Mutations in a minibinder against a Coccomyxa DnaJ-domain-containing protein

The target is a DnaJ-domain-containing protein from Coccomyxa, or possibly one domain of it: MAGTAHRTMNHYEALDVASDASQESIRTAYRAAVLRLHPDKVASQTGQKDWQRTAEFLRVQQAWEVLKDTHRRAAYNQLLVAQALQKELAVSAEVDLDDMLCHDNPIVALCTFTYPCRCGSSFTLSEADLSEDSDSALVQCQNCSLAIRVLYTVQPASSA

The starting binder is: SYRRRTFLVRYELDGRPRRSLFIVYYRRRGDGDDIDAYLEYRRLRDRELVERIFRELLEYIRNQ

Computed backbone of the complex, before any changes:
Amino acid sequence: MAGTAHRTMNHYEALDVASDASQESIRTAYRAAVLRLHPDKVASQTGQKDWQRTAEFLRVQQAWEVLKDTHRRAAYNQLLVAQALQKELAVSAEVDLDDMLCHDNPIVALCTFTYPCRCGSSFTLSEADLSEDSDSALVQCQNCSLAIRVLYTVQPASSA
Amino acid sequence: SYRRRTFLVRYELDGRPRRSLFIVYYRRRGDGDDIDAYLEYRRLRDRELVERIFRELLEYIRNQ
């Protein structure tokens, strides 16, 4: 993307409320936004103004539909936490598991995989930490904020 | 020169789900579907199951 990208507003920002706002504050903010933005109260026919107000009204309605219900709000908050965690990790590369060094421990019978980090340390992934429900794993460097996405193949075996 | 391919294999042993790494070392012989290969694996004593897993991994490699 060229230059600074415009950030998509989350639902709390669309209503101009804090993420820890009470349900009553959310409702009050929604009602105020509806009164300000309702299409029936906009007389202007200029295309740019109409588009902006229509888009903002839709964002306000979408925010209300999620935030008015405490169960949907809780699920949305979990999504925001997950997105913030991904943003904190600076994924620098995708690495195939077969390109990592495997350090076999014959006593434990588990492999530890390493891949060099540009900071001089290593990314380390234990065989025990591989998920069979995914084809990749995020591995953070032990020394810096860089991360790699390690790609691998999960193959189910047929039953006898 | 053998190529190396690592798989995380999900299987059942005695009615219980298991998973383990299986490493196939292989090379293609000629221009056909002939593959010269051998398997590295750990702690699985059921030879029939190992042979079945090996066959299935080879078929996966052939279809790549």

Every statement about binding rests on a computed assessment of the interface, so structures and outcomes alike are predicted rather than measured.

The first step mutates Glu56 to Asn in the binder's helix and is predicted to be very helpful. The glutamate engages only target Ser158, whereas the shorter, neutral amide hydrogen-bonds to Pro156 and Ser159 and rests against Ala157 and Ser158. It probably suits this uncharged loop better, although binder Arg52 loses its hold there. This variant becomes the working design.

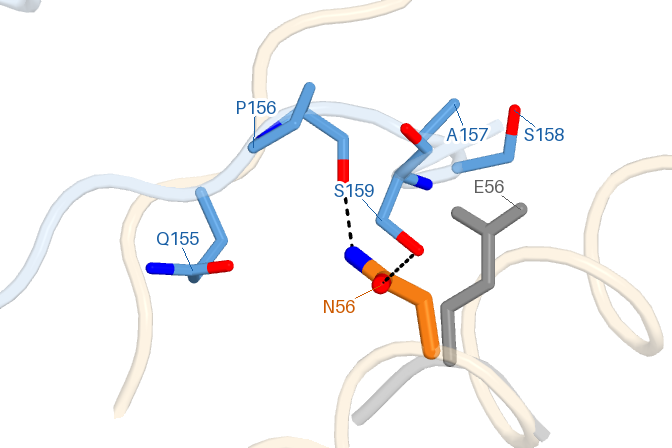
Glu56 to Asn beside target Gln155 through Ser159, with the old side chain gray, the new one orange and target residues blue. Dashes in these pictures mark polar contacts in a single prediction; the text counts only contacts that most of the models share.

Changing Leu49 to Gln, Arg52 to Leu, Ile53 to Leu and Leu57 to His, all in the helix, is predicted to be very harmful. Ile53 and Leu57 normally lie against target Ala157 and Gln155, while the other two only graze Ala157. Polar replacements may disturb this largely nonpolar face, but the variant has no reliable placement to confirm it.

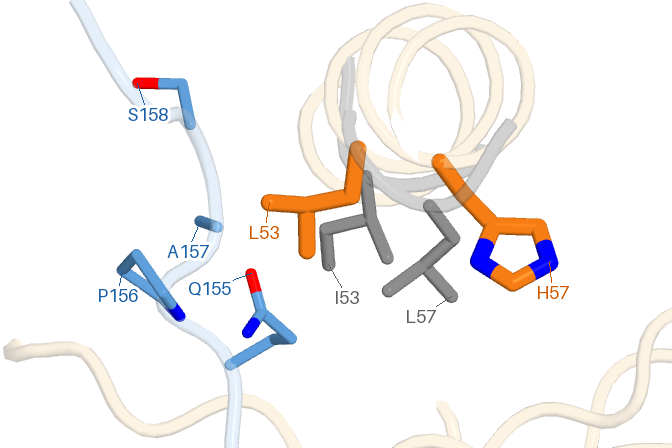
Ile53 to Leu and Leu57 to His, overlaid on the earlier pose near target Gln155 and Ala157.

Arg4 to Ala in the first strand, with Ile53 to Leu and Glu59 to Asp in the helix, is also predicted to be very harmful. Alanine cannot reproduce the arginine's salt bridge to target Asp98, and leucine changes the shape facing Ala157; Glu59 has no lasting partner. The complex becomes uncertain, and the blame cannot be divided.

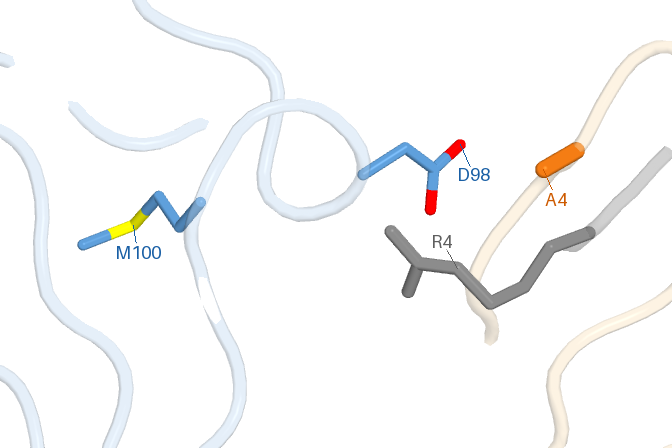
Arg4 to Ala beside target Asp98 and Met100.

The single loop mutation Arg42 to Lys is predicted to be very harmful. Arginine forms salt bridges with target Asp104 and Glu127 and bonds to the Ala109 backbone, whereas the lysine variant finds no dependable position. Keeping the positive charge is evidently not enough, though the contacts do not explain so large a loss.

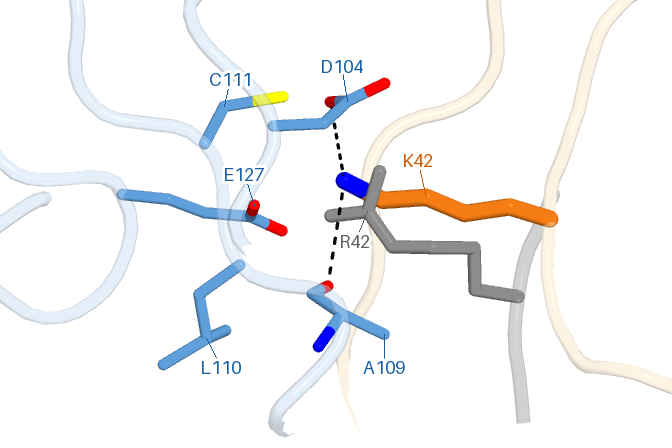
Arg42 to Lys among target Asp104, Ala109 and Glu127.

In the first strand, Thr6 to Lys, Val9 to His and Arg10 to Trp are together predicted to be very harmful. Thr6 ordinarily hydrogen-bonds to target Asp98, and the Arg10 backbone pairs with Gln155 and Ala157, which Val9 brushes. Bulkier side chains might obstruct this pairing, but no trustworthy complex emerges to show how.

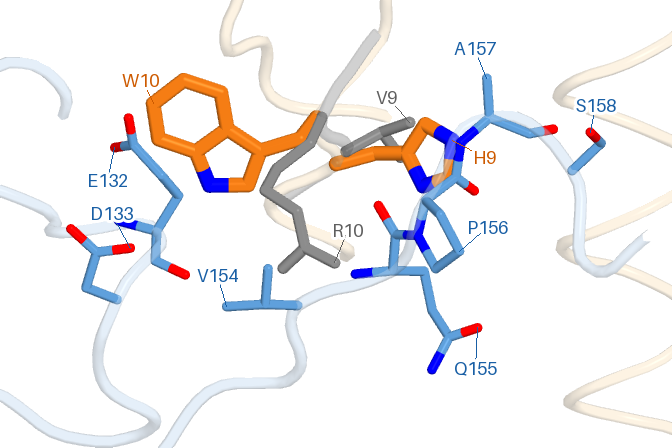
Arg10 to Trp and Val9 to His, placed on the earlier pose near target Glu132, Val154, Gln155 and Ala157.

The next step combines Arg5 to Thr, Phe7 to Ile, Arg19 to Gln and Leu21 to Arg, with a predicted effect that is very harmful. In the working design, Arg5 and Phe7 meet target Thr153. On the second strand, Arg19 engages target Glu132 and nearby backbone, and Leu21 covers Phe113. The variant cannot be placed reliably, perhaps because it removes a salt bridge and puts charge against an aromatic ring.

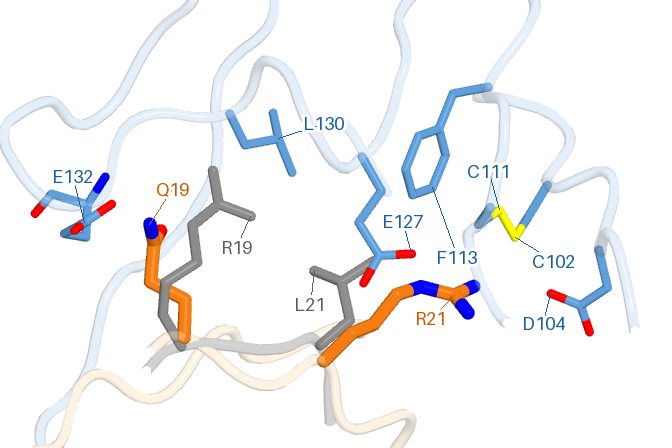
Arg19 to Gln and Leu21 to Arg, superimposed on the earlier pose near target Phe113, Glu127 and Glu132.

Ser20 to Glu in the second strand, with the loop mutations Arg29 to Gly, Glu40 to Gln and Arg42 to Val, is predicted to be helpful. Gln40 gains a hydrogen bond to target Asp104, plausibly because an amide can approach an acid that repels glutamate. Val42 gives up the arginine's contacts, so they are dispensable in this setting, and positions 20 and 29 remain peripheral. Elsewhere, binder Arg4 gains bonds to the backbone of target Leu97 and Met100, while Asn56 loses its bonds to target backbone. No mutation is isolated, and all four enter the working design.

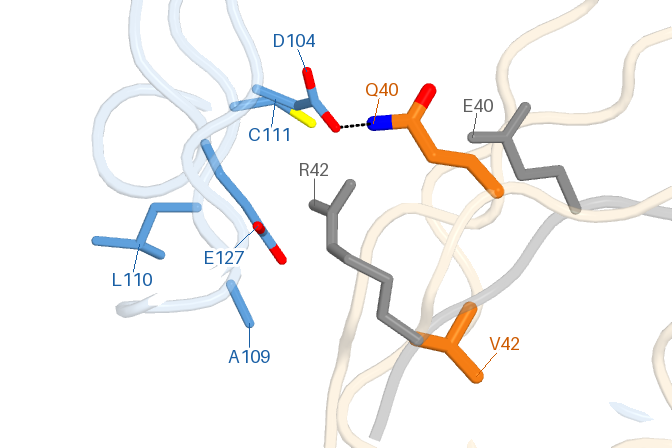
Arg42 to Val and Glu40 to Gln near target Asp104, Ala109 and Glu127.

Mutating Arg5 to Glu, Ile23 to Val and Leu57 to Ile is predicted to be very harmful. Arg5 bonds to target Thr153, Ile23 skims Cys102, Cys111 and Phe113, and Leu57 leans on Gln155. A new acid near target Asp98 could be repelled, although the modelled complex is too uncertain to establish this.

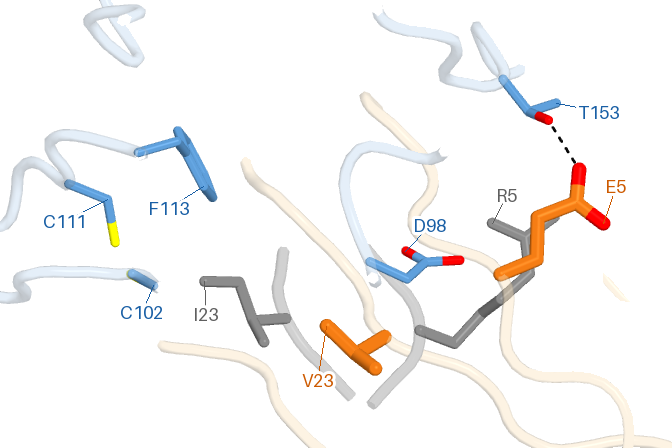
Arg5 to Glu and Ile23 to Val with target Asp98, Cys102, Phe113 and Thr153.

On its own, Arg19 to Tyr in the second strand is predicted to be very harmful. Arginine forms a salt bridge with target Glu132 and hydrogen-bonds to the backbone of Glu127 and Leu130. Tyrosine sustains none of this, and binder Leu8 and Arg10 also lose contact with Glu132. The site appears to favor a cation that can donate hydrogen bonds in several directions.

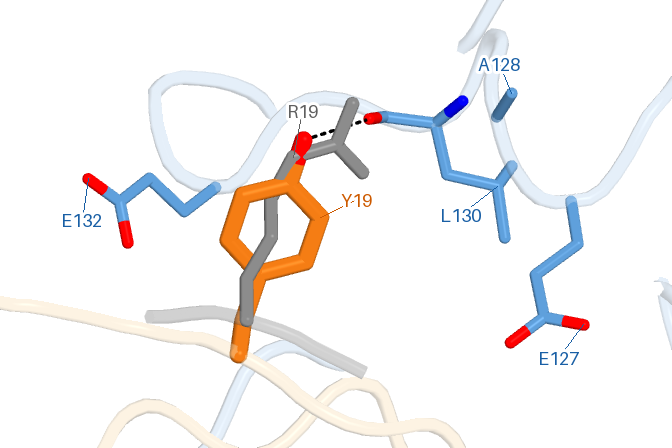
Arg19 to Tyr facing target Glu127, Leu130 and Glu132.

Arg5 to Lys, Thr6 to Val and Arg52 to Val make a combination predicted to be harmful. Lys5 keeps the bond to target Thr153 and adds a salt bridge to Asp98, but binder Arg4 loses its own. Val6 reaches target Phe113 yet lacks the hydroxyl that bonded to Asp98, and position 52 stays out of contact. The added nonpolar contact seems not to repay the disturbance around Asp98.

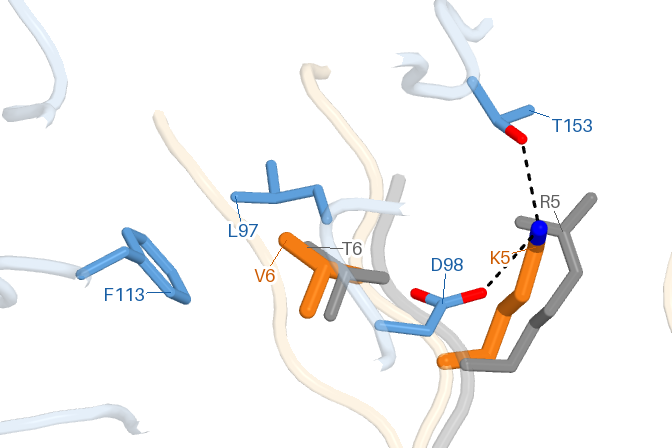
Thr6 to Val and Arg5 to Lys with target Leu97, Asp98, Phe113 and Thr153.

A step changing Leu8 to Phe, Arg43 to Met, Arg52 to Tyr and Leu57 to Met is predicted to be very harmful. Leu8 nestles among target Leu130, Glu132 and Val154, where a ring may be too large, and methionine cannot keep the salt bridge from Arg43 to target Glu127. The Leu57 contact with target Gln155 may also suffer. Without a credible bound arrangement, these remain possibilities.

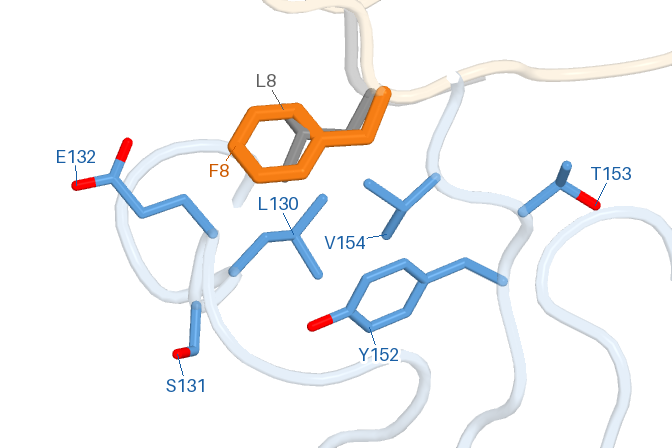
Leu8 to Phe among target Leu130, Glu132 and Val154.

Mutating Arg5 to Lys, Glu20 to Lys and Arg43 to Lys is predicted to be helpful. Lys5 preserves the bond to target Thr153, and Lys20 only brushes Glu127. In the loop, Lys43 stays against target Ala109 but loses the hydrogen bond there and the salt bridge to Glu127, while binder Arg4 gains contact with Phe113. These contacts do not clearly explain the gain, though reversing a negative charge near Glu127 may contribute. All three lysines join the working design.

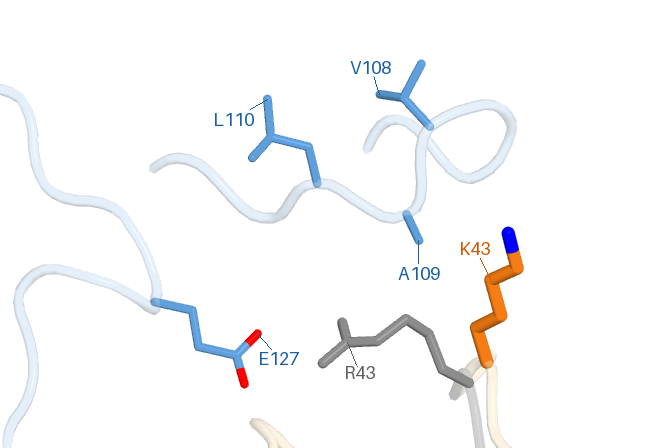
Arg43 to Lys beside target Ala109 and Glu127.

Arg4 to Lys alone is predicted to be harmful. Arginine bonds to the backbone of target Leu97 and Met100, lies against Phe113 and forms a salt bridge with Asp98. Lysine merely rests against Asp98. Since the charge is unchanged, the broad, flat guanidinium group is probably what this site favors.

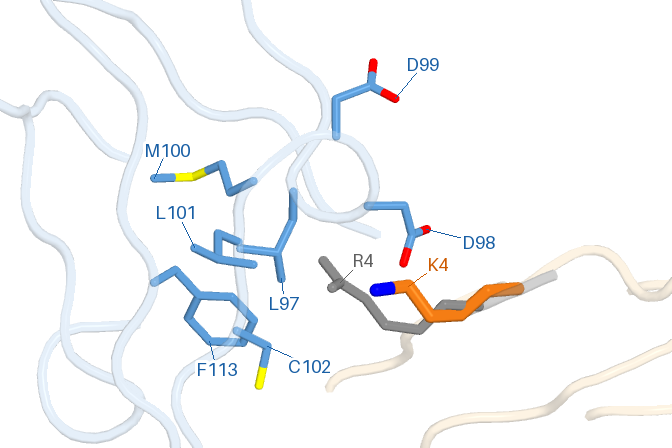
Arg4 to Lys near target Leu97, Asp98, Met100 and Phe113.

For Thr6 to Arg, Leu8 to Tyr and Gln40 to His, the predicted effect is very harmful. The step replaces the side chains that bond to target Asp98 and Asp104 and puts a ring in the leucine's place beside Leu130 and Val154. Crowding along the first strand is a plausible cause, but the variant's position is unresolved.

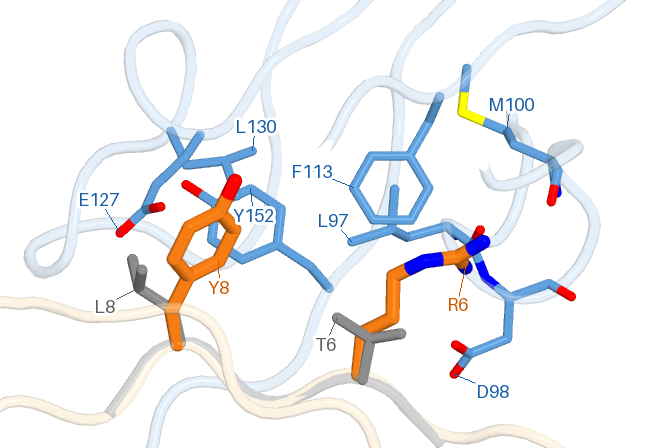
Leu8 to Tyr and Thr6 to Arg, overlaid on the earlier pose near target Leu97, Asp98, Phe113 and Leu130.

Changing Val9 to Ser in the first strand is predicted to be very harmful. Valine sits against target Ala157, whereas serine hydrogen-bonds to Gln155 instead, and binder Arg4, Arg10 and Arg19 lose interactions with target Phe113, Val154 and Glu127, respectively. Beta-branched valine favors strand structure and may support the wider interface in a way the new bond cannot replace.

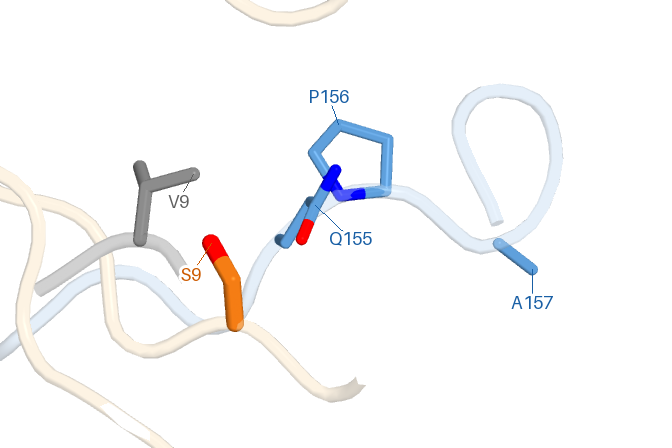
Val9 to Ser beside target Gln155, Pro156 and Ala157.

Together, Arg4 to Ile, Ile23 to Arg and Arg52 to Lys are predicted to be harmful. Arg23 and Lys52 gain contact with target Cys102 and Ser158, but Ile4 scarcely reaches Asp98 and has no polar group to replace the arginine's bonds. That loss probably contributes, in keeping with the isolated lysine mutation at position 4.

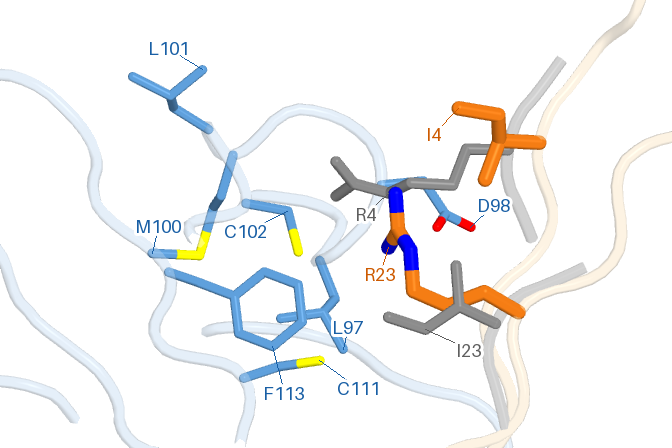
Arg4 to Ile and Ile23 to Arg with target Asp98, Met100, Cys102 and Phe113.

The combination of Arg4 to Lys, Thr6 to Ile and Lys20 to Ala is predicted to be harmful. Lys4 bonds to the backbone of target Asp98 and Met100 but lacks the salt bridge, Ile6 loses the hydroxyl bond to Asp98, and Ala20 no longer reaches Glu127. Binder Leu21 also loses its backbone bond to Glu127. A new salt bridge from binder Lys5 to Asp98 apparently does not compensate.

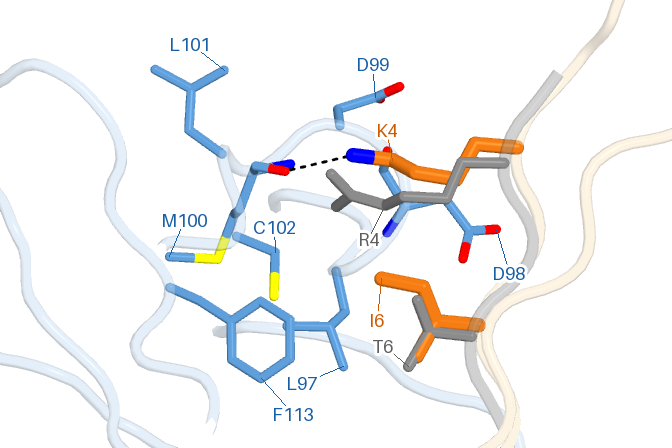
Arg4 to Lys and Thr6 to Ile near target Leu97, Asp98 and Met100.

The best design overall carries Arg5 to Lys, Ser20 to Lys, Arg29 to Gly, Glu40 to Gln, Arg42 to Val, Arg43 to Lys and Glu56 to Asn. Its interface is modelled with confidence, and it is predicted to bind far better than the starting binder.

Its sequence is: SYRRKTFLVRYELDGRPRRKLFIVYYRRGGDGDDIDAYLQYVKLRDRELVERIFRNLLEYIRNQ

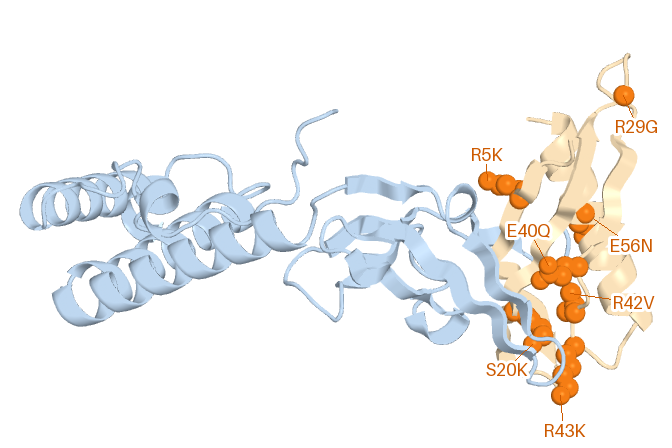
The whole final complex, with the target pale blue, the binder pale orange and side chains that differ from the start as orange spheres.

The predictions favor a binder whose first strand pairs with the target backbone from Thr153 to Ala157, supported by arginines at positions 4 and 19 that engage target Asp98 and Glu132 and neighboring backbone. Single mutations support both arginines, valine over serine at position 9, and asparagine over glutamate at position 56. Combined mutations suggest, less firmly, a small hydroxyl side chain at position 6, leucine at 8 and 21, a neutral amide at 40, and retention of the nonpolar Phe7, Ile53 and Leu57. The predictions argue against bulky replacements in the first strand, acids facing the target's acidic residues, and assuming that lysine can always stand in for arginine.